Scientist: The target is 3-methyl-2-oxobutanoate hydroxymethyltransferase from Alphaproteobacteria, possibly a single domain: MQLGLSESARVTTVDEARYRINKPNSRPRSSRIIALDATGERVLKSLAGMAWNDAKFLKYVRARPATDQLASLPVDAVLKDLDGNETSLNAEVAGADVTMMLIGSGSPAGAAEVVGNCCFVHGKLATGIVLNAGEGGADLAATLKAIRPYAAMLVVSTAEDYVAEILTSLRV

The starting minibinder is: QRRLRVRFNEDGTVEIEVDDFTLILNLGSSLRRIRTYEEDRDRVRVTFELKKGELIIEMRIDDVEREFRRQ

No binder here has been made or tested; structures and outcomes alike are predictions.

Consider E67L, in the binder's helix. Does it raise, lower, or preserve binding?

Colleague: It raises predicted binding greatly. The starting design has no reliable placement, whereas L67 nestles against target L125, A152 and M153, its backbone hydrogen-bonding to target R29. This greasy patch probably suits leucine better than charged glutamate. The candidate becomes the working design.

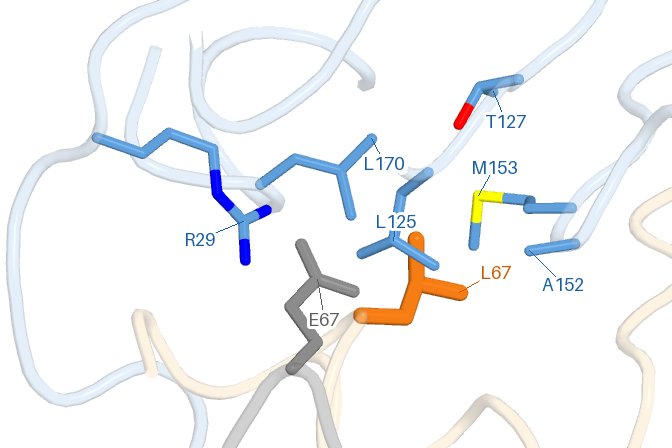
E67L near target R29, L125, A152 and M153, with the old side chain overlaid in gray, the new one in orange and target residues in blue. Dashes in these pictures mark polar contacts in a single prediction; only those that persist from model to model count as bonds in the text.

Scientist: Is L25Y, in the binder's third strand, deleterious?

Colleague: Yes, strongly so in the prediction. Leucine rests against target I166. Tyrosine also reaches target M153 and S169, but the binder shifts, and its L23 and E58 lose their packing against target S169 and R148, respectively. The ring may be too bulky.

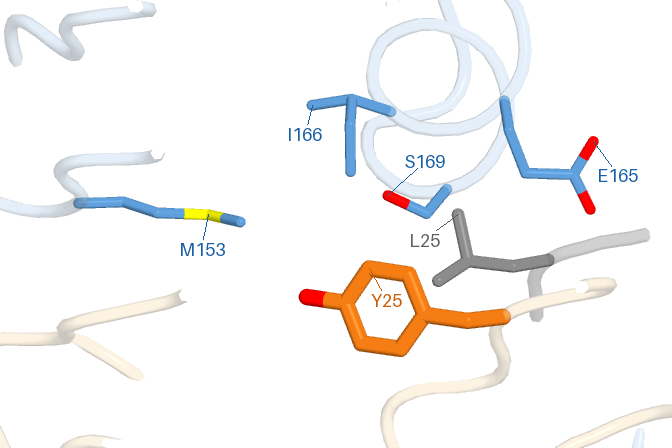
L25Y beside target M153, I166 and S169.

Scientist: Does R43K, in the fifth strand, outperform the working design?

Colleague: No, it is predicted to underperform badly. Arginine lies against target R148 and hydrogen-bonds to its backbone; lysine only grazes it. The binder moves, and its R66 loses hydrogen bonds to target R29 and G123. Positive charge alone seems insufficient.

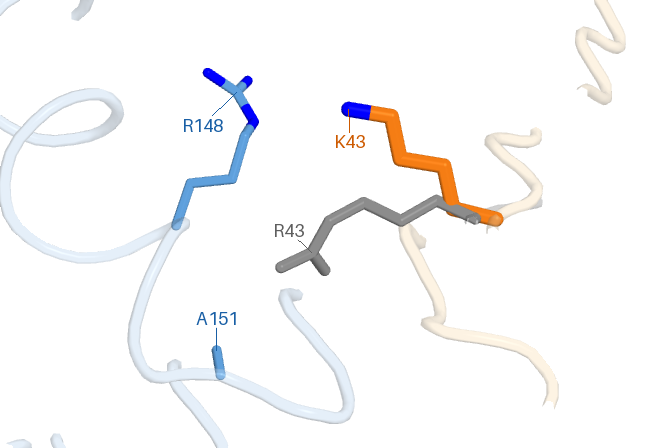
R43K beside target R148 and A151.

Scientist: What does R33K, in the fourth strand, do to binding?

Colleague: It roughly preserves predicted binding, despite a shift in pose. Neither side chain keeps steady contact with the target, which may explain the tolerance. The working design retains R33.

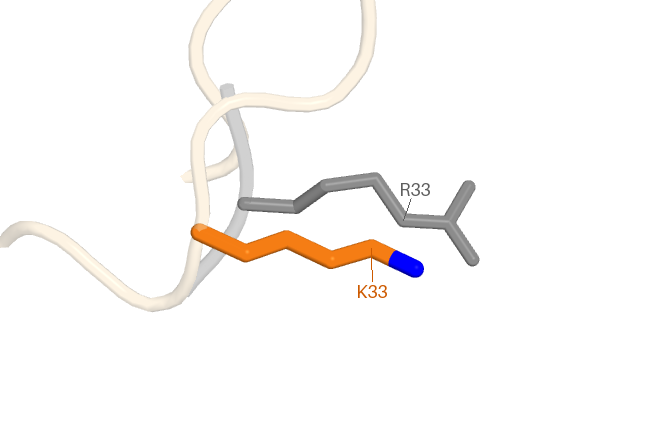
R33K overlaid, with no target residue close enough to draw.

Scientist: Is R43S harmful?

Colleague: Yes, the predicted harm is large. Serine loses the contact with target R148, the pose changes, and binder R66 again gives up its hydrogen bonds. Taken with lysine, this suggests the position needs arginine's reach and its flat, hydrogen-bonding guanidinium group.

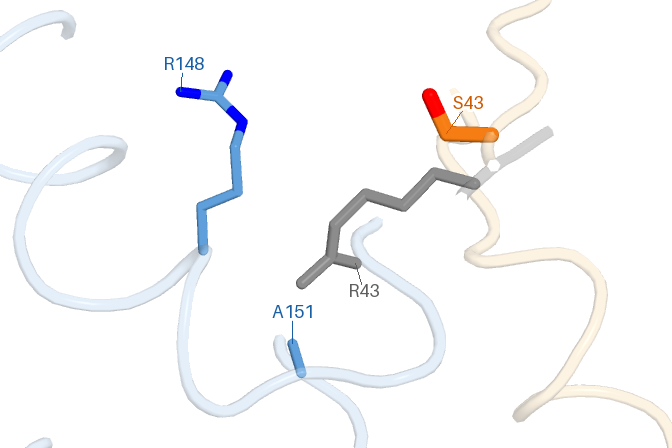
R43S near target R148 and A151.

Scientist: Does G53N, in a binder loop, beat the working design?

Colleague: No, it is expected to bind far worse. Glycine just brushes target T158, and with asparagine the binder has no dependable placement. That faint contact explains little; the loop may need glycine's small size or backbone freedom.

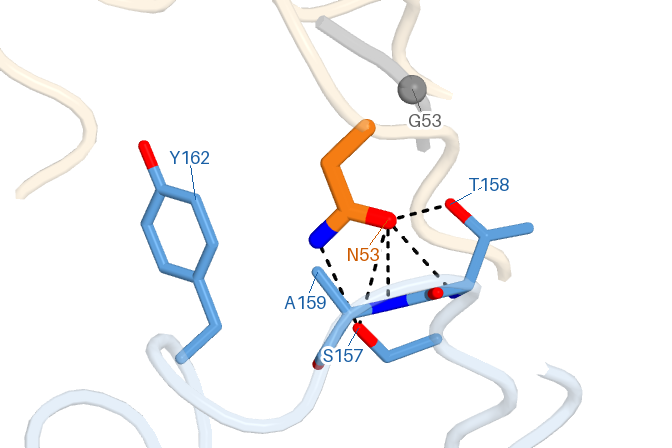
G53N near target S157, T158, A159 and Y162.

Scientist: Consider R66Y, in the helix. Does binding rise, fall or hold?

Colleague: It falls steeply in the prediction. Arginine leans on target L125 and hydrogen-bonds to the backbone of target G123, while its own backbone bonds to target R29. The tyrosine candidate finds no settled pose, perhaps because a rigid ring cannot reproduce that flexible reach.

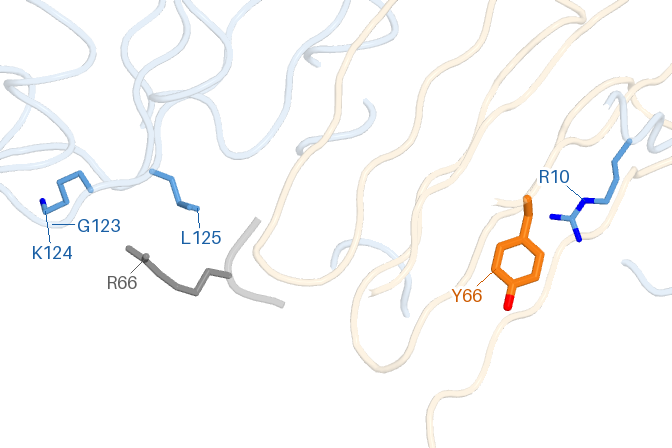
R66Y overlaid on the earlier pose, near target G123, K124 and L125.

Scientist: Is E58R, in the sixth strand, deleterious?

Colleague: Yes, severely, by prediction. Glutamate lies against target R148, forms a salt bridge with it, and pairs backbones with target L154. With arginine the placement becomes uncertain, plausibly because attraction turns into repulsion.

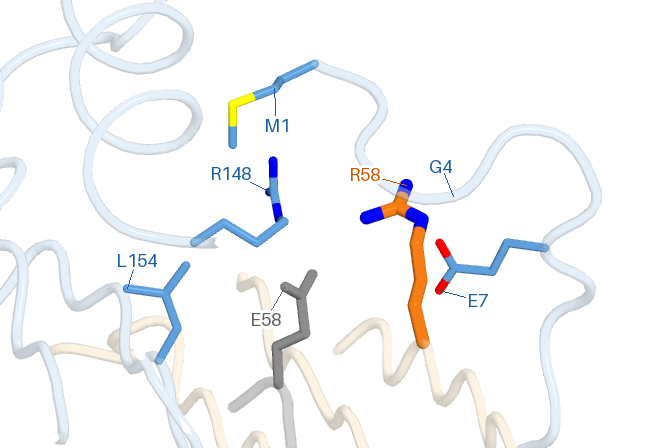
E58R overlaid on the earlier pose, near target R148 and L154.

Scientist: Does L55H, in that same strand, do better than the working design?

Colleague: No, its computed binding is much weaker. Leucine sits against target S157, and histidine leaves no trustworthy pose. A polar ring may fit poorly where the binder's strand meets the target's.

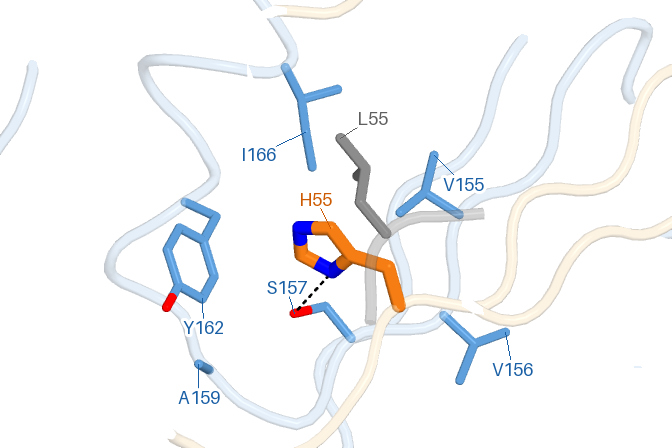
L55H near target V155, V156, S157 and I166.

Scientist: Take L67F. How does it affect binding?

Colleague: It lowers predicted binding sharply. Phenylalanine keeps leucine's contacts and adds target L170, while the pose shifts and binder K52 meets target D161. Those contacts don't explain the drop, though the patch may fit leucine's shape better than a larger ring.

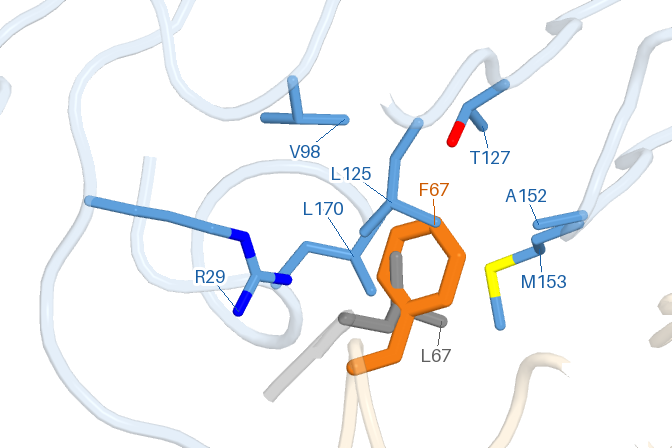
L67F among target L125, A152, M153 and L170.

Scientist: Is R2N, near the binder's N-terminus, detrimental?

Colleague: No, it is predicted to be clearly advantageous. Neither residue steadily contacts the target, but the pose adjusts, and the backbones of binder I24 and R69 gain hydrogen bonds to target N25. The benefit is presumably indirect. This becomes the working design.

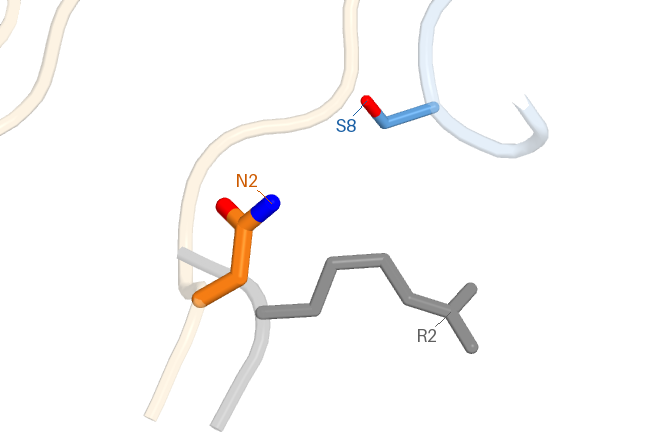
R2N overlaid, near target S8.

Scientist: Does L25F outperform this working design?

Colleague: No, it falls far short in the prediction. Leucine now only skims target E165, I166 and S169. Phenylalanine presses against target M153 and S169, the binder shifts, and the bonds to target N25 disappear. Since tyrosine also fares badly, ring bulk is a likelier cause than tyrosine's hydroxyl.

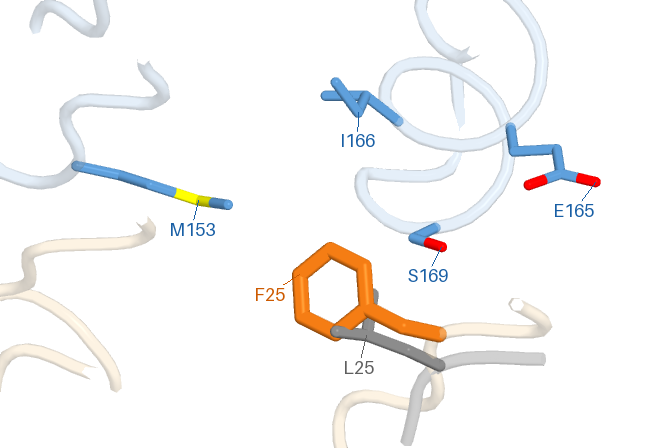
L25F beside target M153, E165, I166 and S169.

Scientist: Consider K51A, in a binder loop. Does it raise, lower, or preserve binding?

Colleague: Predicted binding stays about level. Lysine has no lasting contact, and alanine only grazes target Y162. Binder S30 gains a hydrogen bond to that tyrosine while the bonds to target N25 vanish, so those seem replaceable. The working design keeps K51.

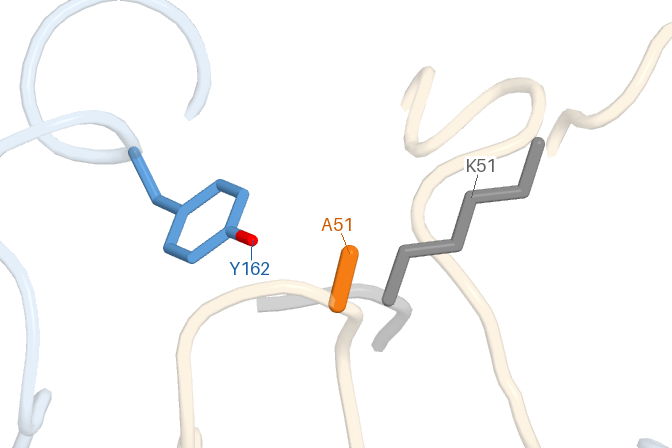
K51A beside target Y162.

Scientist: Is N2L deleterious?

Colleague: Yes, heavily so in the model. Like asparagine, leucine has no steady target partner. The bonds to target N25 go, while binder I24 and S30 bond to target S169 and Y162, respectively. K51A tolerates a similar exchange, so the contacts leave this drop unexplained.

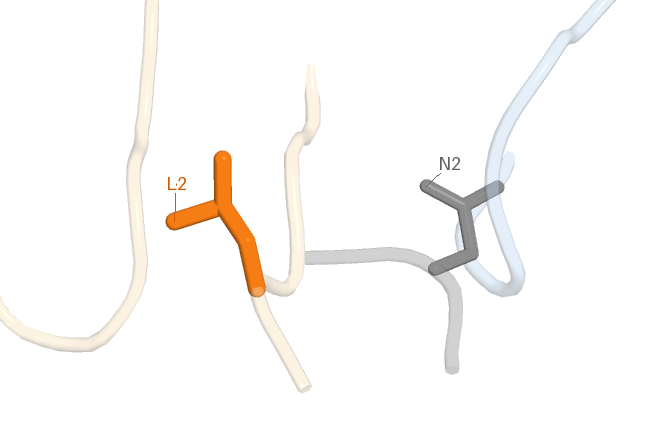
N2L overlaid, with no target residue close enough to draw.

Scientist: Does N9P, in the first strand, improve on the working design?

Colleague: No, it is predicted to be plainly worse. Asparagine hydrogen-bonds to target T12 and touches target A17. Proline holds neither contact, the pose moves, and the bonds to target N25 are lost. Lacking both a polar side chain and a backbone NH, proline may also disturb the strand.

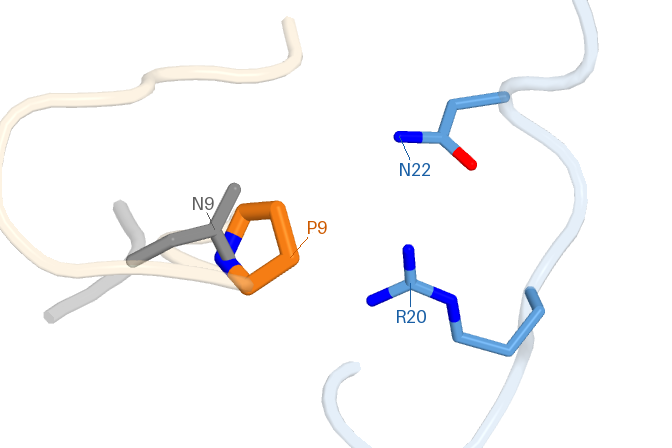
N9P overlaid, near target R20 and N22.

Scientist: And L23I, in the third strand: does binding rise, fall or hold?

Colleague: It falls a long way in the prediction. Leucine fits against target S169, which isoleucine scarcely reaches; the binder shifts and loses its bonds to target N25. The two are isomers, so branching closer to the backbone probably spoils the fit.

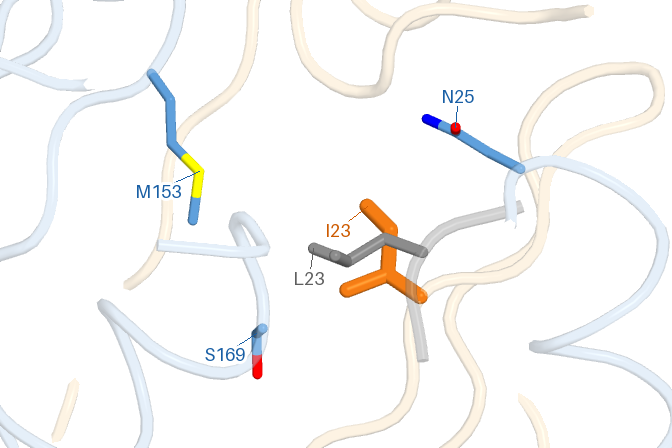
L23I near target N25, M153 and S169.

Scientist: Which design comes out best overall?

Colleague: The one carrying E67L+R2N, with a confidently modelled interface and far better predicted binding than the start: QNRLRVRFNEDGTVEIEVDDFTLILNLGSSLRRIRTYEEDRDRVRVTFELKKGELIIEMRIDDVERLFRRQ

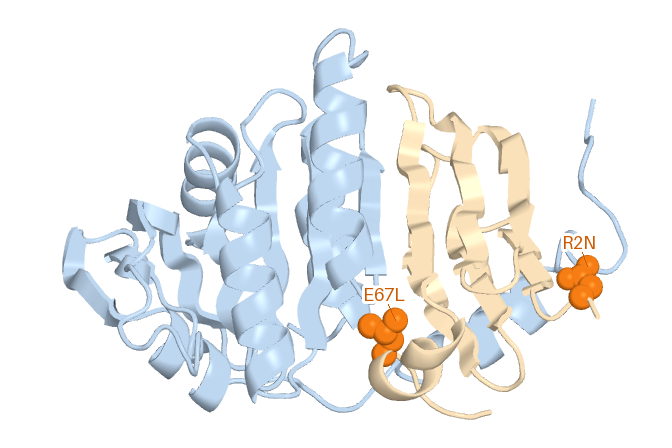
The final complex, with the target pale blue, the binder pale orange and the replaced side chains as orange spheres.

Scientist: What does this target want from a binder?

Colleague: The predictions favor a strand running alongside the target's, with the backbones of binder E54, I56, E58 and R60 pairing with target T158, V156, L154 and A152, respectively. Around target R148, they favor the binder's acidic E58 for a salt bridge and its R43 for a hydrogen bond to the backbone.

In the binder's helix, they favor L67 against the hydrophobic patch of target L125, A152 and M153, with R66 reaching target G123. Leucine is also preferred at binder positions 23, 25 and 55, glycine at 53, and asparagine at 9, facing target T12. Asparagine at 2 helps for unclear reasons, while 33 and 51 tolerate the replacements tried.

They disfavor aromatic rings at binder positions 25, 55, 66 and 67, charge reversal at 58, shorter side chains at 43, proline at 9 and leucine at 2. Even conservative replacements such as R43K and L23I carry a large predicted cost, so shape seems to matter here as well as chemical class.